# An antibody Fv against a Streptomycetaceae acyl carrier protein

The target was an acyl carrier protein from Streptomycetaceae, a type of small protein that carries growing acyl chains between enzymes. The site was an acidic surface of helices and loops, interspersed with hydrophobic side chains. The structures were modeled, so every effect on binding described here is a prediction and not a measurement.

Target sequence: MTALYEPIKTKLAQHFNIPEDTITPDTTFDELGLDSLGKVELLCVLQDELGLRIPATDALSAGDTTFGQAVATVEAAQADGSAGEAAQHGTTAPVAGA

Starting Fv: VH: QVQLVQSGAEVKKPGSSVKVSCKASGGIFLKGGVSWVRQAPGQGLEWMGWINRYRDKINYAQKFQGRVIITADESSNTAYMELNSLKSEDTAVYYCAKPYLFRNKVDPSTITYLIVIWGQGTMVTVSS VL: DIVLTQTPLSLPVSLGDQASISCRSSQSLLASDGDNYLHWYLQKPGQSPKLLIYKASKRQSGVPDRFSGSGSGTDFTLKISRVEAEDLGVYFCSQSVSNTEITFGAGTKLELK

Structure prediction before any mutation:
């Protein structure tokens, strides 16, 4: 859902001092220069400050992951969280068993 | 927090070279870009060049073309700027900086840069 | 290349004053996407520059709302509505309309009377 796009964008920008206007759905984490520690920090911020369920996928682990893809993965984790180990809802799962 | 930490001050003779290092910490990673800017005593800021290893893109300011080499080492998260054939007018504080990309909204293949996070600066003095 | 001319070069103020700094460009900084690629930095004594305003009018995260930027094309202004002691230093404008050349103004020193 696009409802989380702007809140997540705002937290990403604030936490890493990134100008919001440089963040688009097609922007990659490599372009932003976030390393593995920075990606973990982002997930912690989303959990602590927005109360979001952290996704179990490696959606943020690859540097060519776009911001739009990351938001979609976080959104999917919210929808699937009602039943513990939830199956993914499928529309954005390019790699089975990822 | 996000930081860029540069190597210490250097005193050099004319004709020699200097190599300044810049290490990033706090969750950022210089593969996504690093820029170098200098500030001579009594002068303004002067952009030297930029590298983005993710995009395989390097631009050097025309004034420094052929004398400056900008590199980055992913394993140590450290960028370097080497300036060759030093002259007294190269005496300056040298800054590394983390840029972020703007894509043109009408033509997204057109990209420009905004310098945001600056290192503490490295004084390089060139004298006999 | 694009030359940025700042006025004044020195701006004496009292705390609480409004301050206004001008940056004029030799060429338009308005890009084909409708944005002006003109940015403002503050360099406090002994410190590195810090980004205040980007794309003429957008405040960077953590910058107080007493800072505002305006202008388009070749004429740009930075305003500080109520100067505080922490605002003292040298203000630089900068342009990045082209990805092959970034230039800076000579700076405006904001200092106490």
């Amino acid at each position: 859902m696009t409802a989380l796009y702007e809140p997540i964008k705002t937290k990403l920008a604030q936490h890493f001092n990134i100008p919001e206007d440089t963040i688009t759905p097609d922007t990659t984490f490599d372009e932003l220069g976030l390393d593995s520690l920075g990606k973990v920090e982002l997930l912690c911020v989303l959990q602590d400050e927005l109360g979001l369920r952290i996704p179990a996928t490696d959606a943020l682990s690859a540097g060519d992951t776009t911001f739009g893809q990351a938001v979609a993965t976080v959104e999917a984790a919210q929808a699937d969280g009602s039943a513990g180990e939830a199956a993914q809802h499928g529309t954005t799962a390019p790699v089975a068993g990822a | 927090q996000v930081q860029l930490v540069q190597s210490g001050a250097e005193v050099k003779k004319p004709g020699s070279s200097v190599k300044v290092s810049c290490k990033a910490s706090g969750g950022i990673f210089l593969k996504g870009g690093v820029s170098w800017v200098r500030q001579a005593p009594g002068q303004g800021l002067e952009w030297m060049g930029w590298i983005n290893r993710y995009r395989d893109k390097i631009n050097y300011a025309q004034k420094f073309q052929g004398r400056v080499i900008i590199t980055a080492d992913e394993s140590s998260n450290t960028a370097y700027m080497e300036l060759n054939s030093l002259k007294s007018e190269d005496t300056a504080v040298y800054y590394c900086a983390k840029p972020y990309l703007f894509r043109n909204k009408v033509d997204p293949s057109t990209i420009t840069y905004l310098i945001v996070i600056w290192g503490q600066g490295t004084m390089v003095t060139v004298s006999s | 290349d694009i030359v940025l001319t700042q006025t004044p070069l020195s701006l004496p103020v009292s705390l609480g004053d409004q301050a206004s700094i001008s940056c004029r460009s030799s060429q338009s900084l308005l890009a084909s996407d409708g944005d002006n690629y003109l940015h403002w930095y503050l360099q406090k004594p002994g410190q590195s520059p810090k980004l205040l305003i980007y794309k003429a009018s957008k405040r960077q995260s953590g910058v107080p709302d007493r800072f505002s930027g305006s202008g388009s094309g070749t004429d740009f202004t930075l305003k500080i509505s109520r100067v505080e002691a922490e605002d003292l230093g040298v203000y630089f404008c900068s342009q990045s309309v082209s990805n092959t050349e970034i230039t800076f103004g000579a700076g405006t020193k904001l200092e106490l009377k």

Numbering is sequential along each chain, and residues marked heavy or light belong to the binder. Initially, heavy CDR-H3 and light CDR-L2 lay against the target from Asn17 to Thr22, while the heavy loops also covered Thr28 to Asp35. Each variant was compared with the baseline, the best design up to that point.

## The heavy loops and the acidic surface

Carrying heavy Phe102→Trp and heavy Arg103→Ser, the binder formed a far weaker predicted interaction than the baseline. In CDR-H3, heavy Phe102 had rested on target Asp21 and Thr22, and heavy Arg103 had made a salt bridge to target Glu31. The variant had no reliable pose, so added bulk and lost charge were both only possible causes.

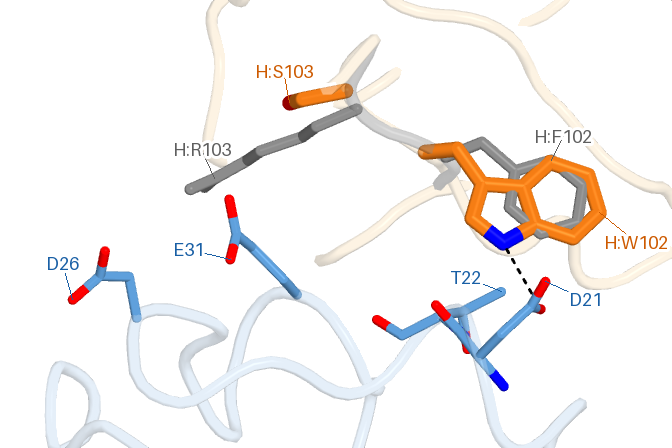
Heavy Phe102→Trp and Arg103→Ser near target Asp21, Thr22 and Glu31, with old side chains gray, new ones orange and target residues blue. Dashes in these pictures mark polar contacts in a single prediction; the text counts only contacts that most of the models share.

What heavy Lys31→Tyr with heavy Phe102→Leu did to predicted binding was reduce it sharply. No dependable complex emerged. Tyrosine could not reproduce the salt bridge from heavy Lys31, in CDR-H1, to target Asp30, though the effect of the smaller leucine could not be separated from that.

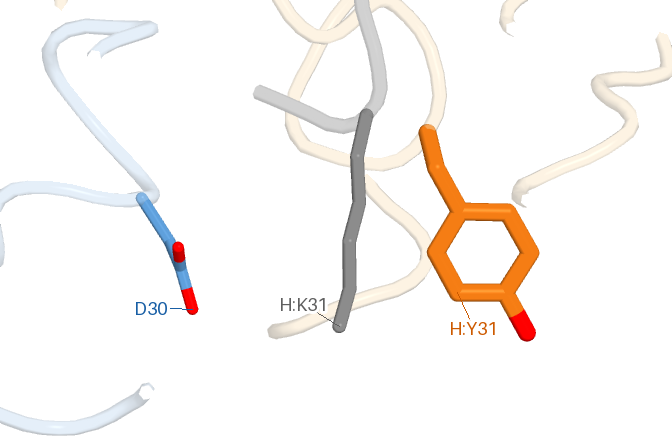
Heavy Lys31→Tyr beside target Asp30.

I'd call heavy Gly26→Arg, Leu114→Arg and Val116→Thr together a major loser for predicted binding. Heavy Gly26 had made no lasting contact, but heavy Leu114 and Val116 had both covered target Pro19. The variant's placement was uncertain; plausibly, charged and polar groups made poor partners for the nonpolar proline ring.

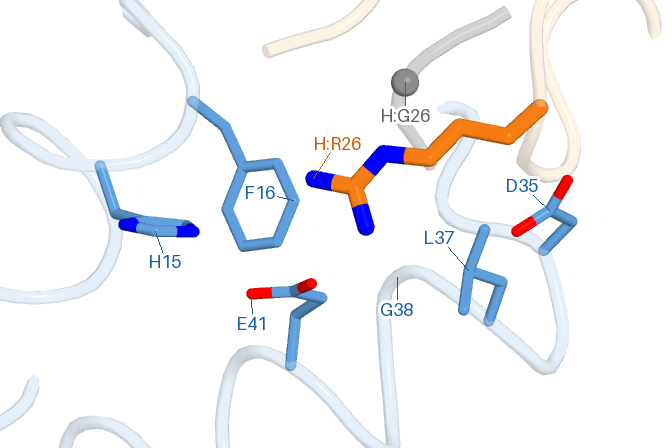
Heavy Gly26→Arg, laid onto the earlier pose, near target Phe16, Asp35, Leu37 and Glu41.

## Around target Pro19 and Gly33

With heavy Phe29→Ser and light Gln60→Leu, the binder appeared to bind more tightly in the model, and this became the baseline. Heavy Ser29 kept both the packing and the backbone-to-backbone hydrogen bond with target Gly33, suggesting the aromatic ring was dispensable. Light Leu60, in CDR-L2, traded hydrogen bonds to target Asn17 for nonpolar contact with Pro19. Neither replacement could be credited alone.

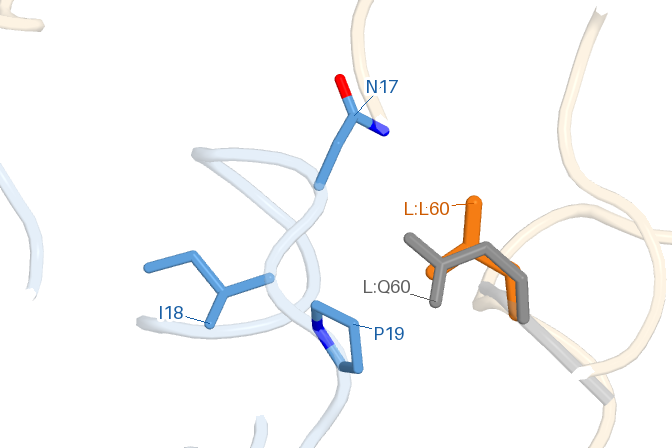
Light Gln60→Leu beside target Asn17, Ile18 and Pro19.

As long as heavy Leu101→Phe, heavy Phe102→Pro and light Lys55→Arg were included, the binder was predicted to fall far short of the baseline. The original residues had touched target Glu31, Asp21 with Thr22, and Asp21, respectively. Arginine retained the charge behind light Lys55's salt bridge, whereas proline may have distorted CDR-H3, but without a trustworthy pose this remained conjecture.

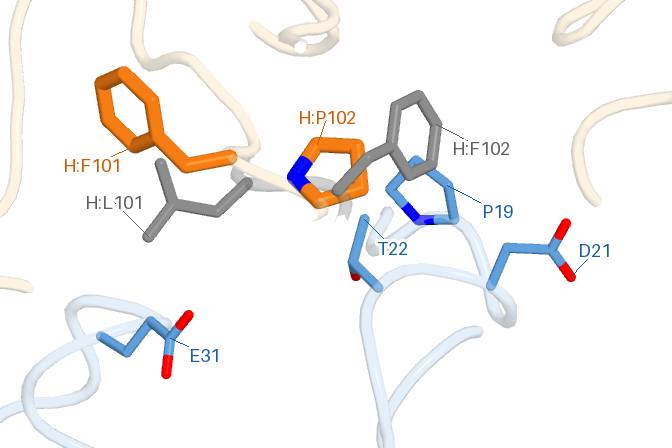
Heavy Leu101→Phe and Phe102→Pro, laid onto the earlier pose, near target Asp21, Thr22 and Glu31.

Carrying heavy Tyr100→Trp and light Tyr54→Phe, the binder made a much weaker predicted interaction. Heavy Trp100 still lay against target Ile18, Pro19, Thr22 and Leu32, and light Phe54, in the framework, against Pro19 and Asp21. However, the tyrosines' hydrogen bonds to the target backbone, at Phe16 and Glu20 respectively, disappeared. The lost light-chain hydroxyl or tryptophan's larger ring might have been responsible.

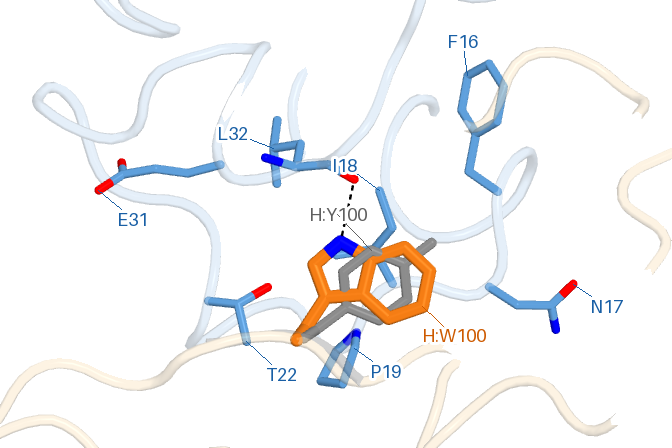
Heavy Tyr100→Trp among target Phe16, Ile18, Pro19, Thr22 and Leu32.

What heavy Phe102→Leu, heavy Ile111→Val and light Leu60→Gln did to predicted binding was improve it, and all three were kept. The restored light Gln60 left target Pro19 and bonded to the Asn17 backbone, while light Tyr54 gained a hydrogen bond to the target Asp21 backbone. These bonds may have outweighed lost packing: heavy Leu102 only grazed target Thr22, and heavy Ser29 and Tyr100 also shed contacts. Heavy position 111 stayed off the target. Leucine's acceptance here cast suspicion on heavy Lys31→Tyr in the earlier pairing.

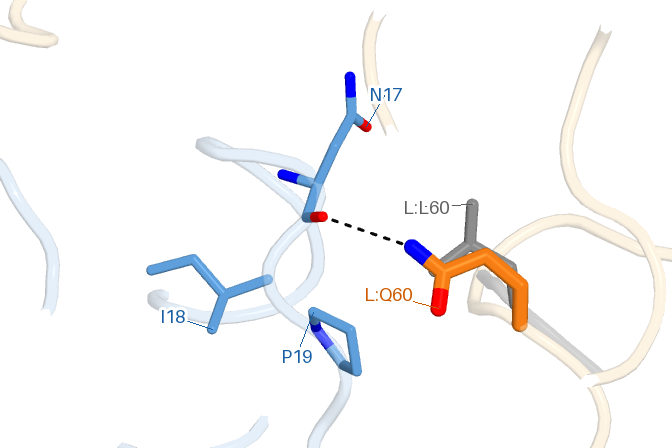
Light Leu60→Gln beside target Asn17, Ile18 and Pro19.

I'd call heavy Gly26→Arg with light Gln60→Pro a loser for predicted binding. Light Pro60 lost the bond to target Asn17 and made no other steady contact. Heavy position 26 went from brushing target Phe16 and Glu41 to brushing Asp35 and Leu37, without forming a salt bridge. The pose moved, adding CDR-H1 hydrogen bonds to target Asp30 and Asp35 but pulling heavy Val2 and Ile28 off target Phe16, apparently a poor exchange.

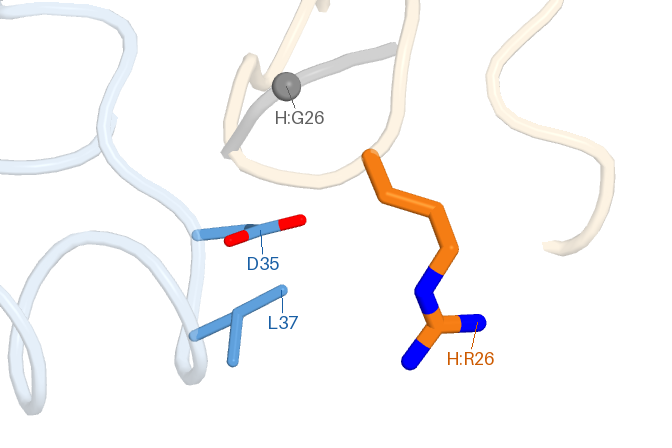
Heavy Gly26→Arg near target Asp35 and Leu37, with the old binder laid onto the new pose.

## The target segment from Thr28 to Gly33

With heavy Leu101→Pro, heavy Arg103→Lys and light Ile102→Ala, the modeled binder appeared to hold the target more tightly and became the baseline. Where heavy Leu101 had only skimmed target Thr22, proline settled against Leu32, perhaps also stiffening CDR-H3. Heavy Lys103 preserved the salt bridge to target Glu31, and light position 102 remained out of contact. Nearby, heavy Lys31 regained its salt bridge to target Asp30, and heavy Tyr54 hydrogen-bonded to target Thr28.

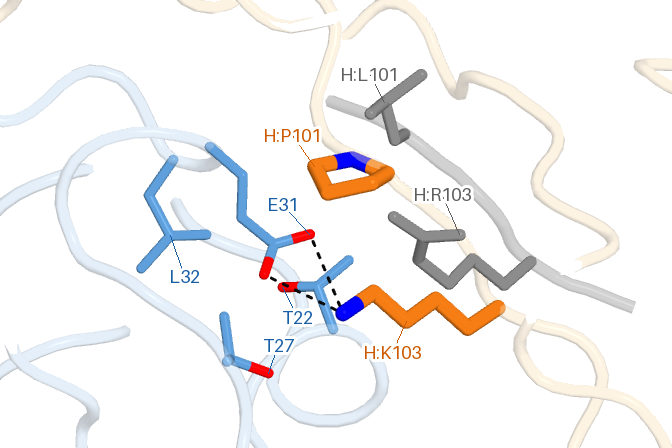
Heavy Leu101→Pro and Arg103→Lys near target Thr22, Glu31 and Leu32.

As long as heavy Tyr54→Ser, heavy Val106→Ser and light Ser96→Thr were present, the binder was expected to underperform the baseline. Only the first, in CDR-H2, touched the target. Serine kept contact with target Asp30 but seemed too short to bond to Thr28 or cover Glu31. Despite some new packing elsewhere, heavy Lys98 and Tyr100 also lost their hydrogen bonds to the target backbone.

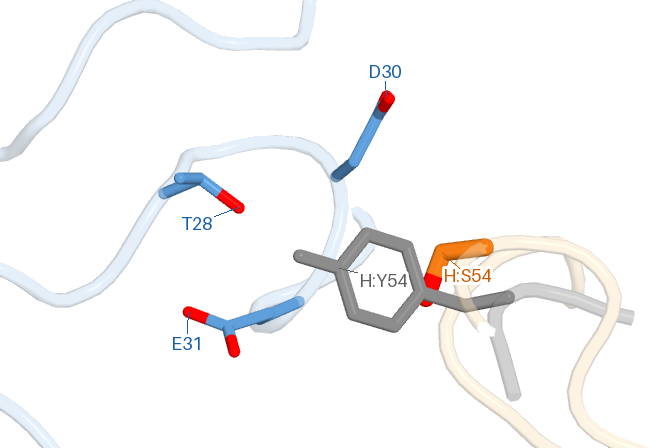
Heavy Tyr54→Ser beside target Thr28, Asp30 and Glu31.

Carrying heavy Ser29→Asn, heavy Lys103→Arg and light Ser96→Thr, the binder roughly matched the baseline's predicted interaction, and the baseline stood. Heavy Asn29 held target Gly33 as serine had, consistent with a main-chain contact. Heavy Arg103 paired with target Glu31 as lysine had, suggesting either positive side chain served. Light Thr96 stayed clear of the target.

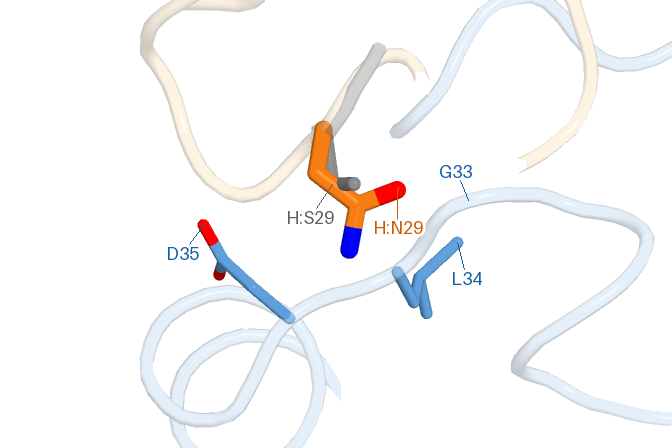
Heavy Ser29→Asn beside target Gly33, Leu34 and Asp35.

What heavy Lys98→Trp with light Gln60→Met did to predicted binding was cut it severely. Heavy Lys98, at the base of CDR-H3, had bonded to the target Leu32 backbone; light Gln60 had bonded to the target Asn17 backbone and touched Pro19. No convincing pose remained. Since leucine had been tolerated at light position 60, the bulky tryptophan was the likelier cause.

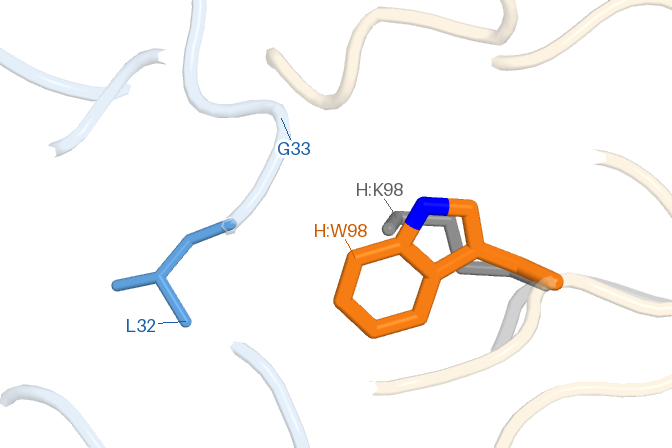
Heavy Lys98→Trp, laid onto the earlier pose, near target Leu32 and Gly33.

## CDR-H3 and the hydrophobic patch

I'd call heavy Arg55→Ser with heavy Val116→Trp a substantial loser for predicted binding. Serine gave up the salt bridge to target Glu31. Tryptophan kept valine's contacts with target Asn17 and Pro19, adding Ile18 and a bond to the Asn17 backbone, yet heavy Lys98 and Tyr100 lost their own backbone bonds. The larger ring may have displaced its neighbors, compounding the lost charge.

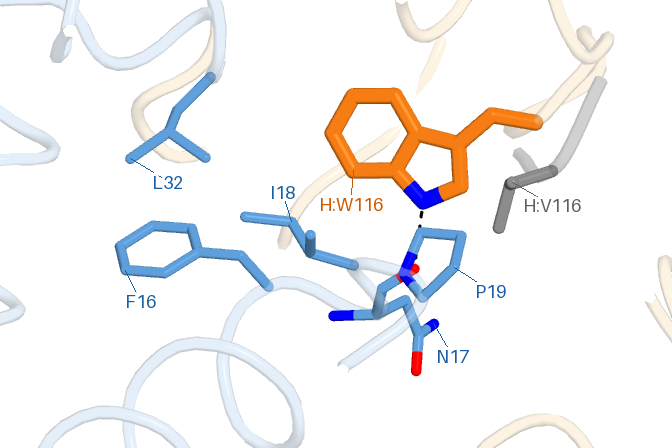
Heavy Val116→Trp near target Asn17, Ile18 and Pro19.

With heavy Tyr100→Val and heavy Pro101→Leu, the binder appeared to bind far less tightly in the model. Valine reached only target Pro19, abandoning Ile18, Leu32 and the bond to the Phe16 backbone, which probably left the patch underfilled. Leucine touched target Glu31 instead of Leu32, and the polar contacts with target Thr28 and Asp30 were lost too.

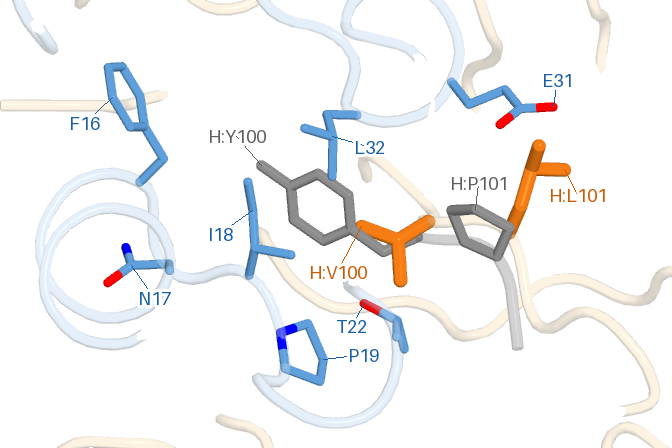
Heavy Tyr100→Val and Pro101→Leu near target Ile18, Pro19, Glu31 and Leu32.

As long as heavy Tyr100→Phe and heavy Ile115→Met were included, the binder was predicted to track the baseline closely; they were not adopted. Phenylalanine lost the bond to target Phe16 but covered Ile18, Pro19 and Leu32 and added Thr22. Heavy position 115 made no steady contact either way. The ring thus seemed to matter more than its hydroxyl.

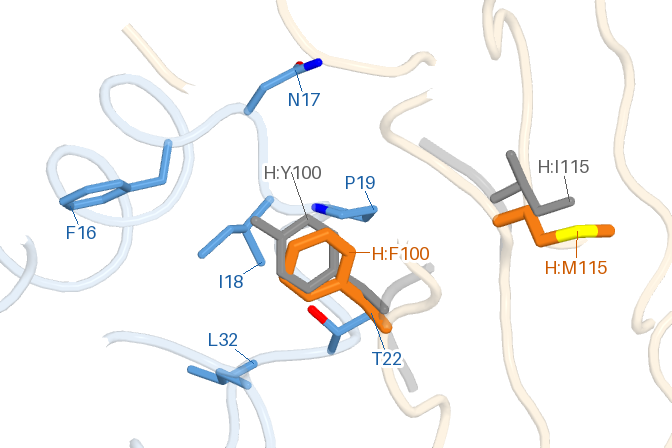
Heavy Tyr100→Phe and Ile115→Met near target Phe16, Ile18, Pro19, Thr22 and Leu32.

Carrying heavy Tyr100→Phe and heavy Pro101→Leu, the binder formed a weaker predicted interaction. Phenylalanine packed as in the preceding variant, but leucine left target Leu32 and scarcely reached Thr22, and heavy Lys98 lost its bond to the Leu32 backbone. That pointed to proline's removal as the cost. The drop was milder than with heavy Val100 beside the same leucine, isolating an advantage for the aromatic ring.

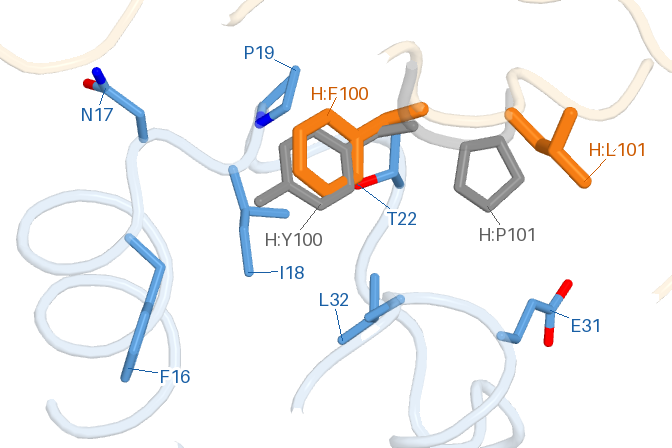
Heavy Tyr100→Phe and Pro101→Leu near target Ile18, Pro19, Thr22 and Leu32.

## Around target Asp21 and Thr22

What heavy Leu102→Ala with light Asp35→Glu did to predicted binding was improve it, giving a new baseline. Alanine still touched target Thr22, so little side chain seemed necessary there. Light Glu35, in CDR-L1, remained a negative charge near target Asp21. Some contacts vanished, including heavy Lys31's salt bridge to target Asp30, and the contacts did not explain the gain.

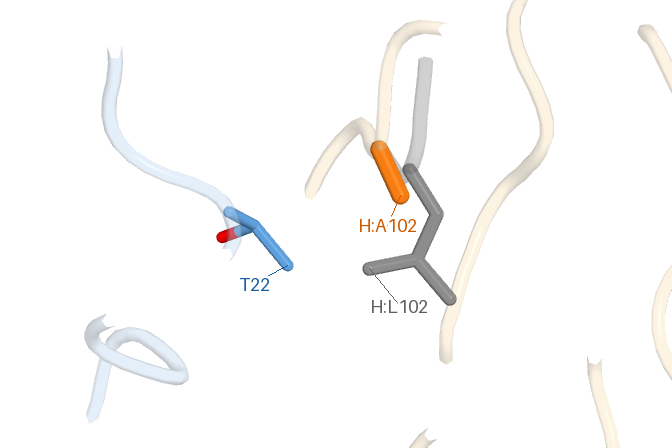
Heavy Leu102→Ala beside target Thr22.

I'd call heavy Pro101→Asp with heavy Leu114→Lys a severe loser for predicted binding. The proline had lain against target Glu31 and Leu32, and the leucine against Pro19. The complex could not be placed reliably. Aspartate might have repelled target Glu31, while lysine, like arginine earlier, put charge against a nonpolar ring.

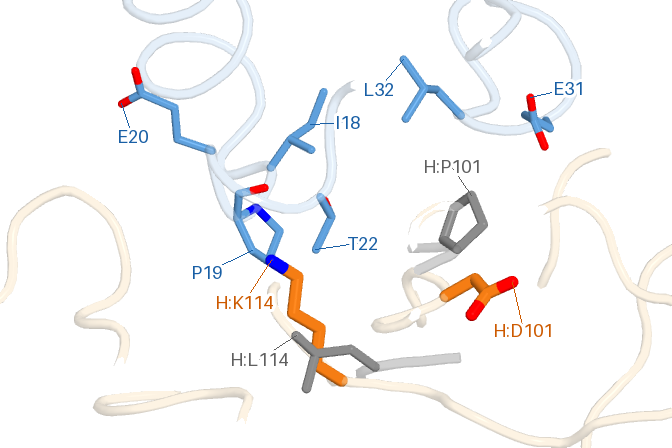
Heavy Pro101→Asp and Leu114→Lys, laid onto the earlier pose, near target Pro19, Glu31 and Leu32.

## The whole interface

The best design was the variant that introduced heavy Ala102 and light Glu35. It also carried heavy Ser29, Pro101, Lys103 and Val111 and light Ala102, with light Gln60 restored. Its interface was confidently modeled, and its predicted binding was far better than at the start.

Best design: VH: QVQLVQSGAEVKKPGSSVKVSCKASGGISLKGGVSWVRQAPGQGLEWMGWINRYRDKINYAQKFQGRVIITADESSNTAYMELNSLKSEDTAVYYCAKPYPAKNKVDPSTVTYLIVIWGQGTMVTVSS VL: DIVLTQTPLSLPVSLGDQASISCRSSQSLLASDGENYLHWYLQKPGQSPKLLIYKASKRQSGVPDRFSGSGSGTDFTLKISRVEAEDLGVYFCSQSVSNTEATFGAGTKLELK

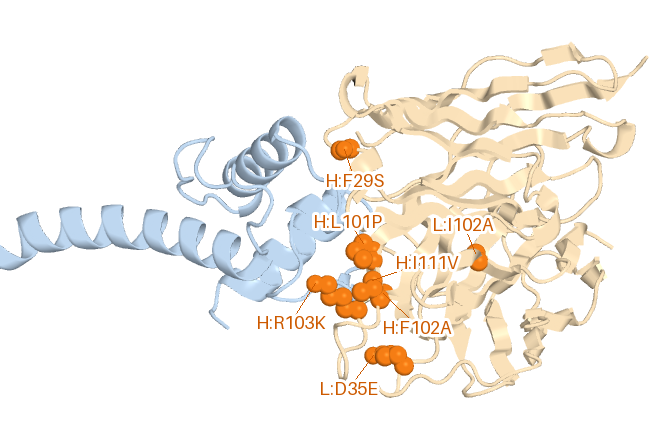
The whole final complex, with the target pale blue, the binder pale orange and side chains that differ from the start as orange spheres.

The predictions favored nonpolar cover for target Ile18, Pro19 and Leu32: tyrosine or phenylalanine at heavy 100, proline at heavy 101, and moderate aliphatic residues at heavy 114 and 116. Heavy Val2 and Ile28 covered target Phe16. Around this patch, they favored positive charge, with heavy Arg55 and either lysine or arginine at heavy 103 facing target Glu31, and heavy Lys105 and light Lys58 facing target Asp21.

The favored design also hydrogen-bonded to the target backbone through heavy Lys98, light Tyr54, light Gln60 and the CDR-H1 main chain, and to target Thr28 through heavy Tyr54. Small side chains sufficed at heavy 29 and 102. Although replacements were tested in groups, the predictions argued against tryptophan at heavy 98, 100, 102 or 116, charge at heavy 101 or 114, shrinking heavy 54 or 100, and removing either positive partner of target Glu31.